The target is a MerR family transcriptional regulator, with the sequence: MLTVTQMAKHHNISRTTILYYERAGLLLPAYRSDNGYRWYGDKESKRLEVIMAYRSFGIPITDIMPLLDHQDDMTQESILRNQFNALENEIQRLRQQQNAIVMLLKQPTLLEQNMVTKARWVEIMKAAGLNEQDMQNWHKQFEKMEPDAHQEFLESLSIDAEEISEIRAWSKA

The starting design is a 77-residue minibinder, with the sequence: SAEEREAEREVERLRARMTPQQREVLGQMAERFGDRIAVAFLIPLATKLGRADLMPLFVRNMPAFRRKIIRLYRAAQ

Backbone model:
Amino acid sequence: MLTVTQMAKHHNISRTTILYYERAGLLLPAYRSDNGYRWYGDKESKRLEVIMAYRSFGIPITDIMPLLDHQDDMTQESILRNQFNALENEIQRLRQQQNAIVMLLKQPTLLEQNMVTKARWVEIMKAAGLNEQDMQNWHKQFEKMEPDAHQEFLESLSIDAEEISEIRAWSKA
Amino acid sequence: SAEEREAEREVERLRARMTPQQREVLGQMAERFGDRIAVAFLIPLATKLGRADLMPLFVRNMPAFRRKIIRLYRAAQ
């Protein structure tokens, strides 16, 4: 039989954590002695290990009691599936943050504006491995296949009307 | 629609022939910018791969191909 302090040391957690699990109804002492001390046996130690395992999965305290009692397999499966999906979503979010940082580190000029300019467009195409001739061929194909869309794209780069007309003219040649 | 599904299949095939650097930039452009910029970036890559013939399909189906690029990009992360 272990006191709260001995239980905490045995499981490498704080006494406050054990008392929190008691307040949440997850872990009760085997009994309380006349002097008010809480006493924990092997059954309580094993239950604490299961609580700690579910907490390590990120499962909210309010969801742990149904998992411990095994009273409804469908409810238990739903809790675990929901946590798995939540972890999958968080992994995807963190990967997107990493990729954004990589993009900024490789092309820091993209940090300076919320919109793409002509100069930034050229930098992006070069970063993808496109040379000057590839860019010229792109304009020619764009004008040939979709002239109205080509106009709209050039406008989106904040290019003035005179320069757009020049680009479209040589794209037709 | 059937044309949207065709655009999705064709952009997946094109993407499979790209370098890892080209796939990364395509995904970043599609996530960061709108449909028209994503299409405009795809045009030179398709032309370099000998598939300029696909551009009308992609221009007519910009949202579908952009969503497909984003899905493939996120799945590869």

The site is a mostly helical surface in the target's C-terminal region. Its nonpolar residues include V116, W121, I124, M125, L130, W138, F142, M145 and F153, accompanied by the charged R120, D134, E146 and E152. Binder helix 3 lies against the two tryptophans, helix 2 meets target I124, A127 and A128, and helix 4 meets target M145 and E146. Throughout, residues numbered up to 77 are the binder's and higher numbers are the target's.

All structures and outcomes here come from computation, and none is a measurement. Each candidate is made from the running best, initially the starting design, and compared with it.

## Candidate 1: A40S

Binder A40, in helix 3, rests against target W121 and F153, and its backbone hydrogen-bonds to W138. The mutation A40S is predicted to be neutral, so the starting design stays. Serine keeps both aromatic contacts but loses the backbone bond, while binder A52 gains contact with Q141. There appears to be room for a hydroxyl, though no advantage in it.

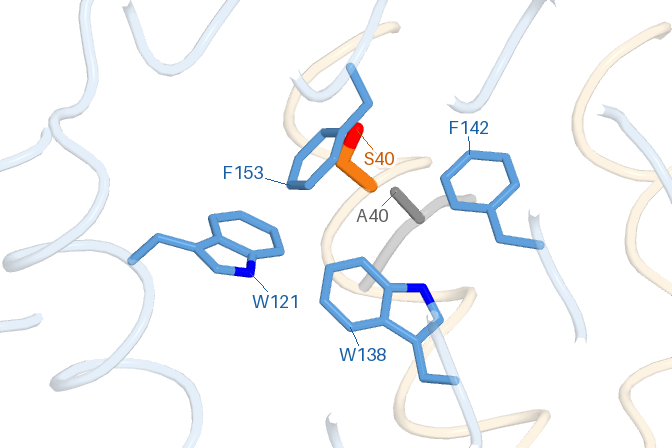
A40S beside target W121, W138, F142 and F153, with the old side chain gray, the new one orange and target residues blue. Here and below, any dashes link polar atoms that lie close in one sampled model; some don't hold up in repeat predictions, and the text doesn't count them.

## Candidate 2: F33Y and P44A

F33Y alters a loop residue that touches target V116, and P44A a helix 3 residue set against M125, L130 and W138. The calculation strongly favors the pair, which is carried forward.

Y33 touches target M115 as well as V116, while A44 keeps M125 and W138 and releases L130. Binder T47 and A52 now meet Q141 and K48 lies against D134, although I43 loses its packing with W138. Removing proline may regularize helix 3 and let it settle closer, but the tyrosine could also account for the gain.

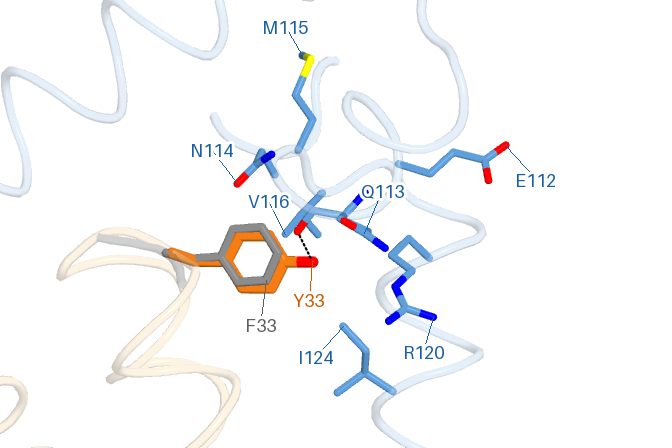
F33Y near target M115, V116, R120 and I124, with the old binder laid onto the new pose.

## Candidate 3: R32P and R66M

These mutations replace two binder arginines: R32 in helix 2, which grazes target Q113, and R66 in helix 5, which has no stable partner on the target. Together they are predicted to be highly deleterious and are dropped. P32 only brushes N114, and M66 makes no lasting contact. Despite some new packing elsewhere, the binder loses its R36 salt bridge to E152 and contacts with M115 and F142. Proline plausibly distorts the end of helix 2, though its effect is not isolated.

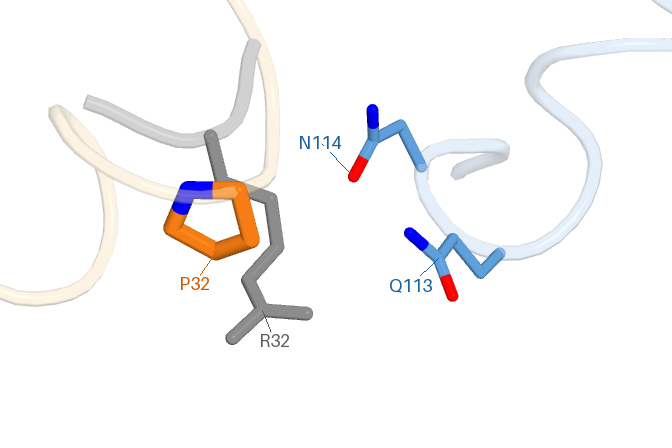
R32P with target Q113 and N114.

## Candidate 4: Y33D

Y33D puts aspartate in place of the binder ring that lies on target M115 and V116. The calculation disfavors it, and tyrosine stays. D33 retains only V116, suggesting that a short, charged side chain covers this nonpolar patch poorly.

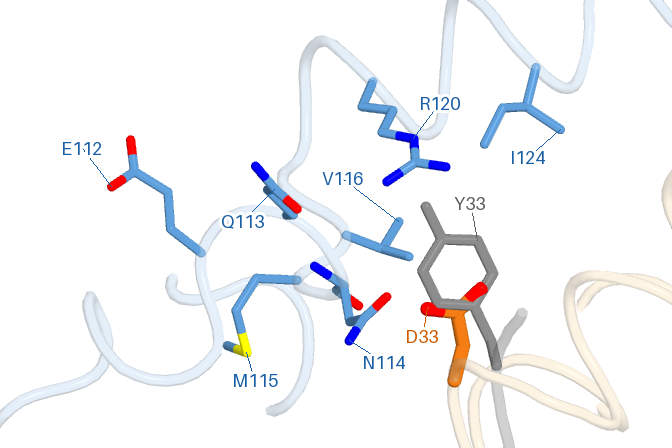
Y33D among target E112, M115, V116, R120 and I124.

## Candidate 5: Y33L and G34H

Binder Y33, in contact with target M115 and V116, becomes leucine, and its loop neighbor G34, without a regular target contact, becomes histidine. This candidate is strongly disfavored and is set aside. It cannot be placed reliably on the target, so no new contacts can be described. The loop may need the aromatic ring, the backbone freedom of glycine, or both.

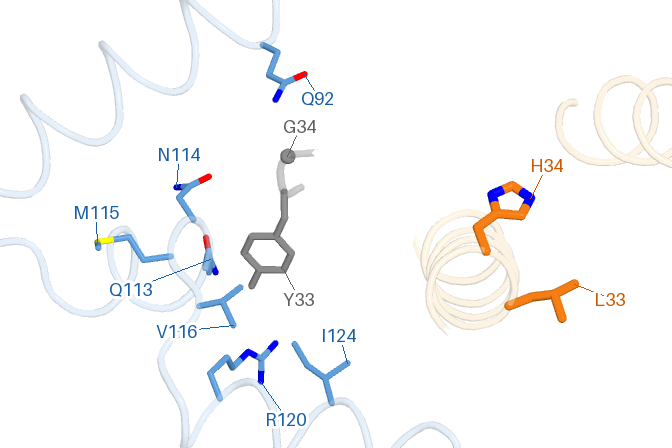
Y33L and G34H laid onto the earlier design's pose, near target M115, V116, R120 and I124.

## Candidate 6: A44T

A44T enlarges the binder methyl group that sits against target M125 and W138. The predicted effect is severely deleterious, and alanine is retained. T44 keeps both contacts, reaches L130 and hydrogen-bonds to W138. Added contacts need not mean a better fit: a branched, polar side chain probably crowds this spot, and threonine also suits a helix less well than alanine.

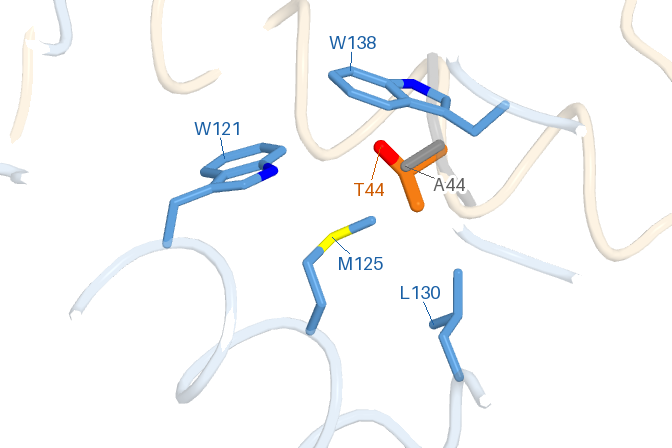
A44T against target W121, M125, L130 and W138.

## Candidate 7: F65A

F65A removes a ring from binder helix 5 that has no sustained contact with the target. It is predicted to be beneficial and joins the running best. A65 likewise makes no such contact, and binder I43 loses its packing with target F142. The contacts do not explain the gain, which may arise within the binder's own fold.

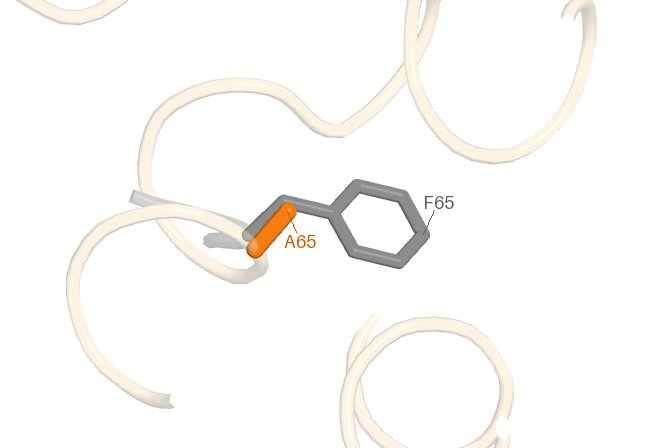
F65A, with no target residue near enough to be drawn.

## Candidate 8: D53Y

Binder D53, in helix 4, only skims target M145. Its mutation to tyrosine is heavily disfavored by the calculation and is not kept. The modelled complex is too uncertain to assign contacts. The bulky ring may disturb how helix 4 sits on the target.

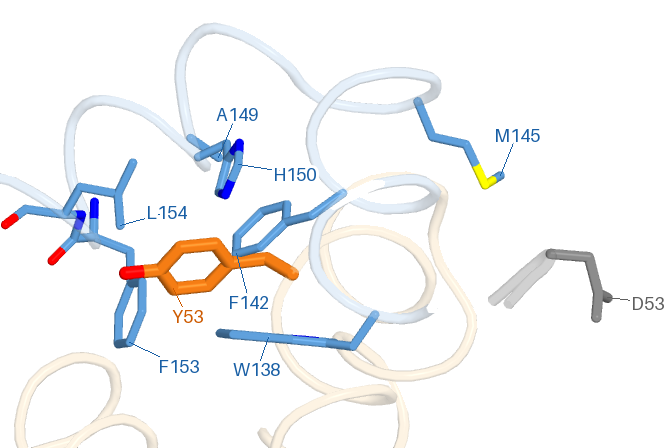
D53Y laid onto the earlier design's pose, with target W138, F142, M145 and F153.

## Candidate 9: M55H and V59L

Both mutations fall in binder helix 4, where M55 contacts target Q141, F142, M145 and E146, and V59 contacts E146 and A149. The combination is predicted to be deleterious, leaving the running best unchanged. L59 keeps valine's partners, but H55 holds only F142 and M145. Binder T47 and P56 gain contacts, while R36 and I37 lose packing with E152 and F153. Histidine may follow this surface less well than flexible methionine, though leucine could share the cost.

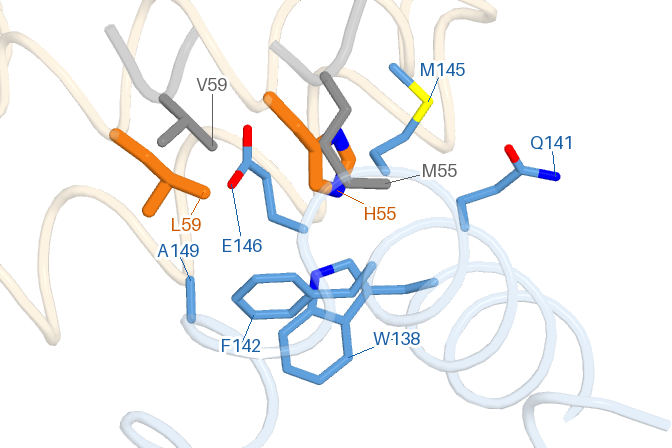
M55H and V59L facing target Q141, F142, M145, E146 and A149.

## Candidate 10: I37T and D53N

I37T changes a helix 3 residue lying against target V116 and F153, and D53N removes a charge at the fringe of M145. The calculation is indifferent to the pair, and neither is adopted. T37 touches W121 instead, while N53 remains marginal. One contact may make up for those lost, or the two mutations may offset each other.

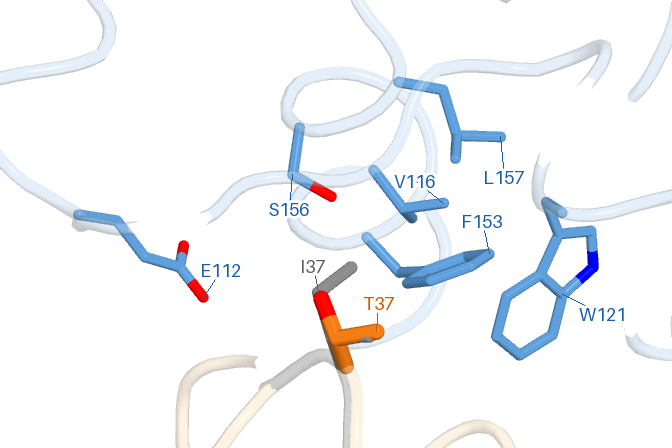
I37T near target V116, W121, F153 and L157.

## Candidate 11: M29W and G34M

Binder M29, resting on target W121 and I124 from helix 2, becomes tryptophan, and loop residue G34, with no consistent target partner, becomes methionine. The result is predicted to be strongly deleterious, and both are discarded. W29 keeps the same partners and M34 finds none. Binder A40 gains packing with W138, and Y33 loses it with N114. These shifts explain little, but both candidates that replace G34 fare badly, consistent with a loop that needs glycine.

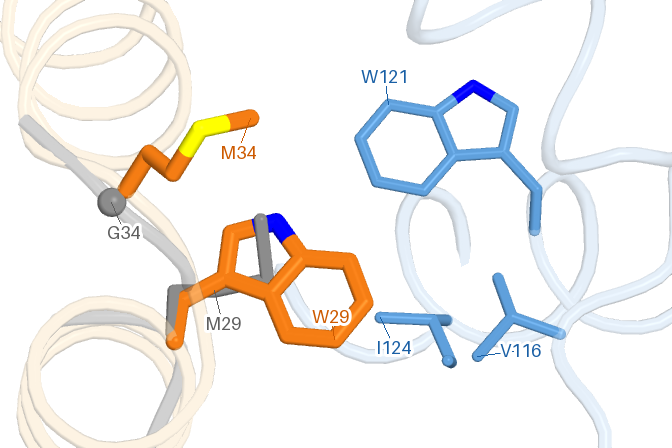
M29W and G34M by target V116, W121 and I124, with the old binder laid onto the new pose.

## Candidate 12: A44I

A44I places a larger nonpolar side chain where binder alanine meets target M125 and W138. The calculation disfavors it by a wide margin, so A44 remains. I44 adds contact with L130, as does binder L45, but the hydrogen bonds from Q22 to the A128 backbone and between the A40 backbone and W138 disappear. Since threonine fares similarly, bulk or branching is a likelier cause than polarity.

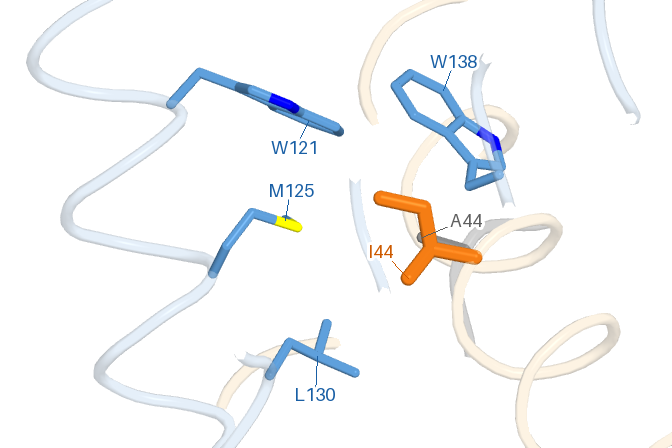
A44I against target W121, M125, L130 and W138.

## Candidate 13: F41L and I43T

In binder helix 3, F41L shrinks a residue spanning target W121, I124, M125 and A128, and I43T changes one that now only grazes W138. The pair is predicted to be beneficial and gives the new running best.

L41 keeps W121 and I124, and T43 hydrogen-bonds to W138. Binder V25, I37 and A40 gain packing with A127, W121 and W138 respectively, whereas Q22 lets go of A128 and M29 of W121. The new bond or a closer seating of helix 3 may be responsible, and neither mutation can be credited alone.

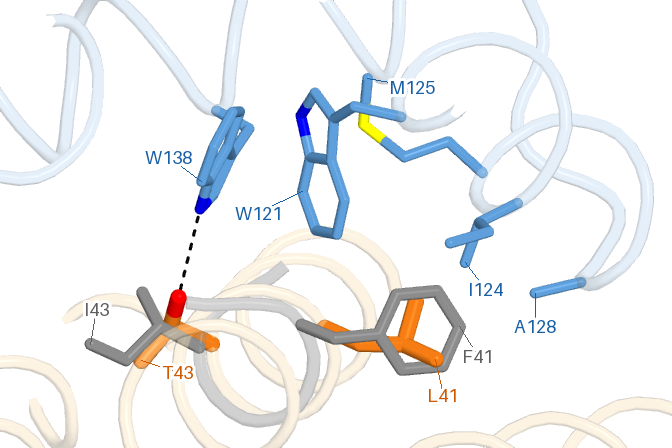
F41L and I43T with target W121, I124, M125, A128 and W138.

## Candidate 14: Y33D and T43K

In the running best, Y33 lies on target V116 and I124 and hydrogen-bonds to R120, while T43 bonds to W138. Mutating them to aspartate and lysine is disfavored, and neither change is kept. D33 scarcely reaches V116, and K43 leans on F142. Binder A40 loses packing with W138, although V59 gains A149. Losing both hydrogen bonds and the ring probably matters, in line with the result for Y33D alone.

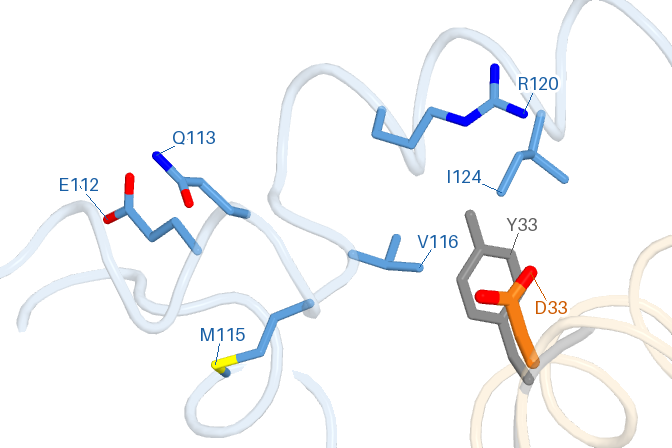
Y33D near target M115, V116, R120 and I124.

## Candidate 15: T43W and M55D

T43W replaces the binder's hydrogen-bond partner for target W138, and M55D replaces the side chain covering Q141, F142 and M145. A large deleterious effect is predicted, and the running best stands. W43 lies against W138 and F142 without the bond. D55 hydrogen-bonds to Q141 and keeps M145 but leaves F142, and binder I37 loses F153. Bulk at position 43 or a charge beside nonpolar target residues could each be costly.

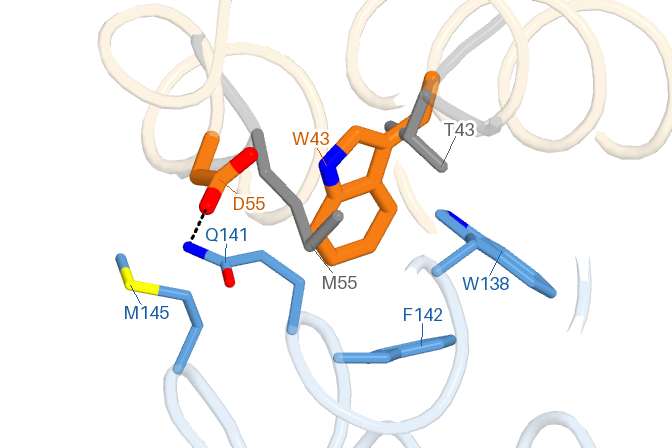
M55D and T43W by target W138, Q141, F142 and M145, with the old binder laid onto the new pose.

## Candidate 16: A40T

Binder A40 now touches target W121, W138 and F153. A40T comes out neutral in the calculation and is not carried forward. Threonine keeps the same partners, while binder T47 gains W138 and I37 loses F153. As with serine, the position seems to tolerate a modestly larger side chain.

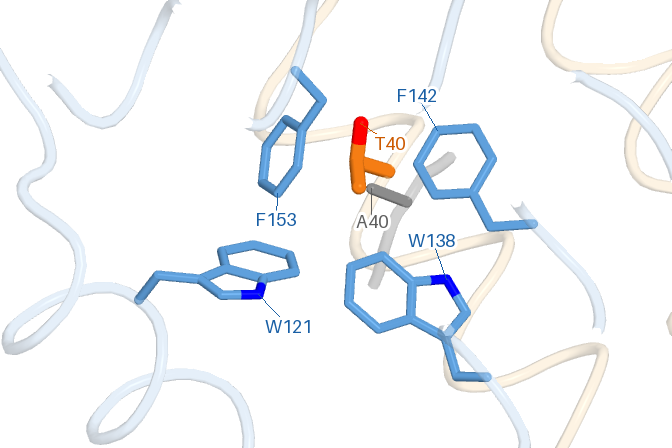
A40T among target W121, W138, F142 and F153.

## Candidate 17: L41I and A44M

Binder L41, against target W121 and I124, becomes isoleucine, and A44, now touching only W138, becomes methionine. The calculation disfavors this candidate, and it is dropped. I41 adds M125, and M44 extends across W121, M125, L130, M135 and W138. However, binder I37 loses W121 and F153, and T47 loses N137. Methionine may prop helix 3 away from the target, though L41I could also contribute.

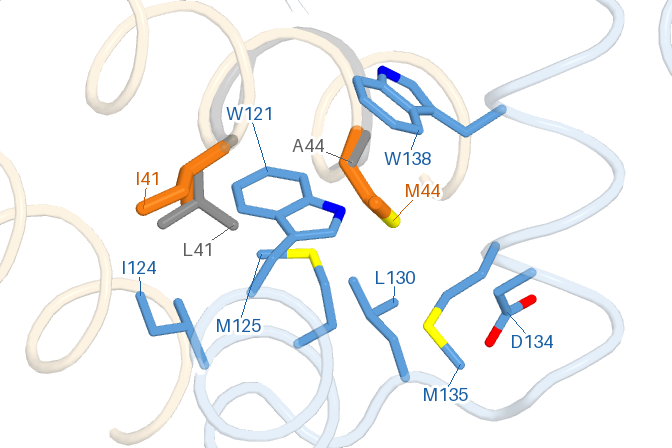
A44M and L41I with target W121, I124, M125, L130, M135 and W138.

## Candidate 18: R32M

R32M removes a positive charge in binder helix 2 that lies close to the like charge of target R120. The mutation is predicted to be neutral, and arginine stays. M32 makes only glancing contact with R120. Any repulsion relieved is probably small, perhaps because water screens it.

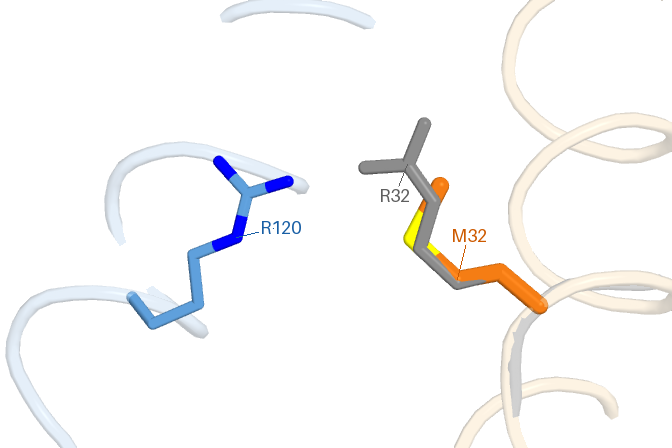
R32M beside target R120, with the old binder laid onto the new pose.

## The best design and what the target favors

Candidate 13 is the best overall. It carries F33Y, F41L, I43T, P44A and F65A, is strongly favored over the starting design, and has a confidently predicted interface.

Its sequence is: SAEEREAEREVERLRARMTPQQREVLGQMAERYGDRIAVALLTALATKLGRADLMPLFVRNMPAARRKIIRLYRAAQ

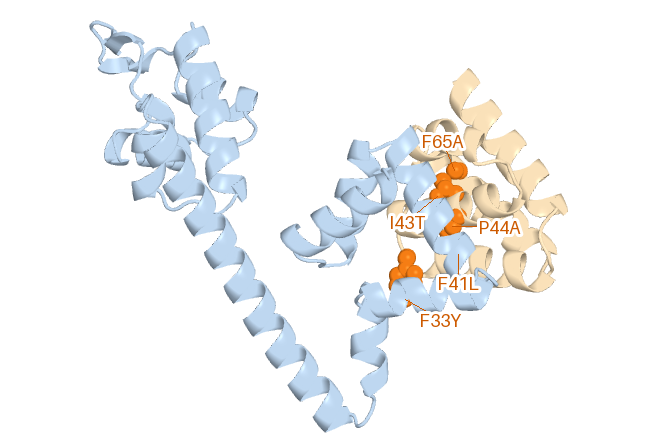
The whole final complex, with the target pale blue, the binder pale orange and side chains that differ from the start as orange spheres.

The predictions favor a binder whose helix 3 presents compact side chains to target W121, W138 and F153. Binder I37, A40, L41 and A44 supply the packing, and T43 a hydrogen bond to W138. Position 44 does best with alanine, whereas position 40 also accepts serine or threonine.

On one flank, the favored loop has tyrosine at binder position 33, covering target V116 and I124 and bonding to R120, followed by glycine. Binder Q21, V25 and M29 hold helix 2 against the target stretch from I124 to A128. On the other flank, the flexible, nonpolar binder M55 covers Q141, F142 and M145, while K48 and R60 form salt bridges with target D134 and E146. Away from the interface, alanine is preferred to phenylalanine at position 65.

Single mutations argue against branched residues at binder position 44, aspartate at 33 and tyrosine at 53. Paired mutations argue, less certainly, against proline at 32, replacing G34, large residues at 29, 43 or 44, and polar residues at 55. Overall, the calculation appears to reward a close fit along the whole of helix 3 more than extra contacts from any one side chain.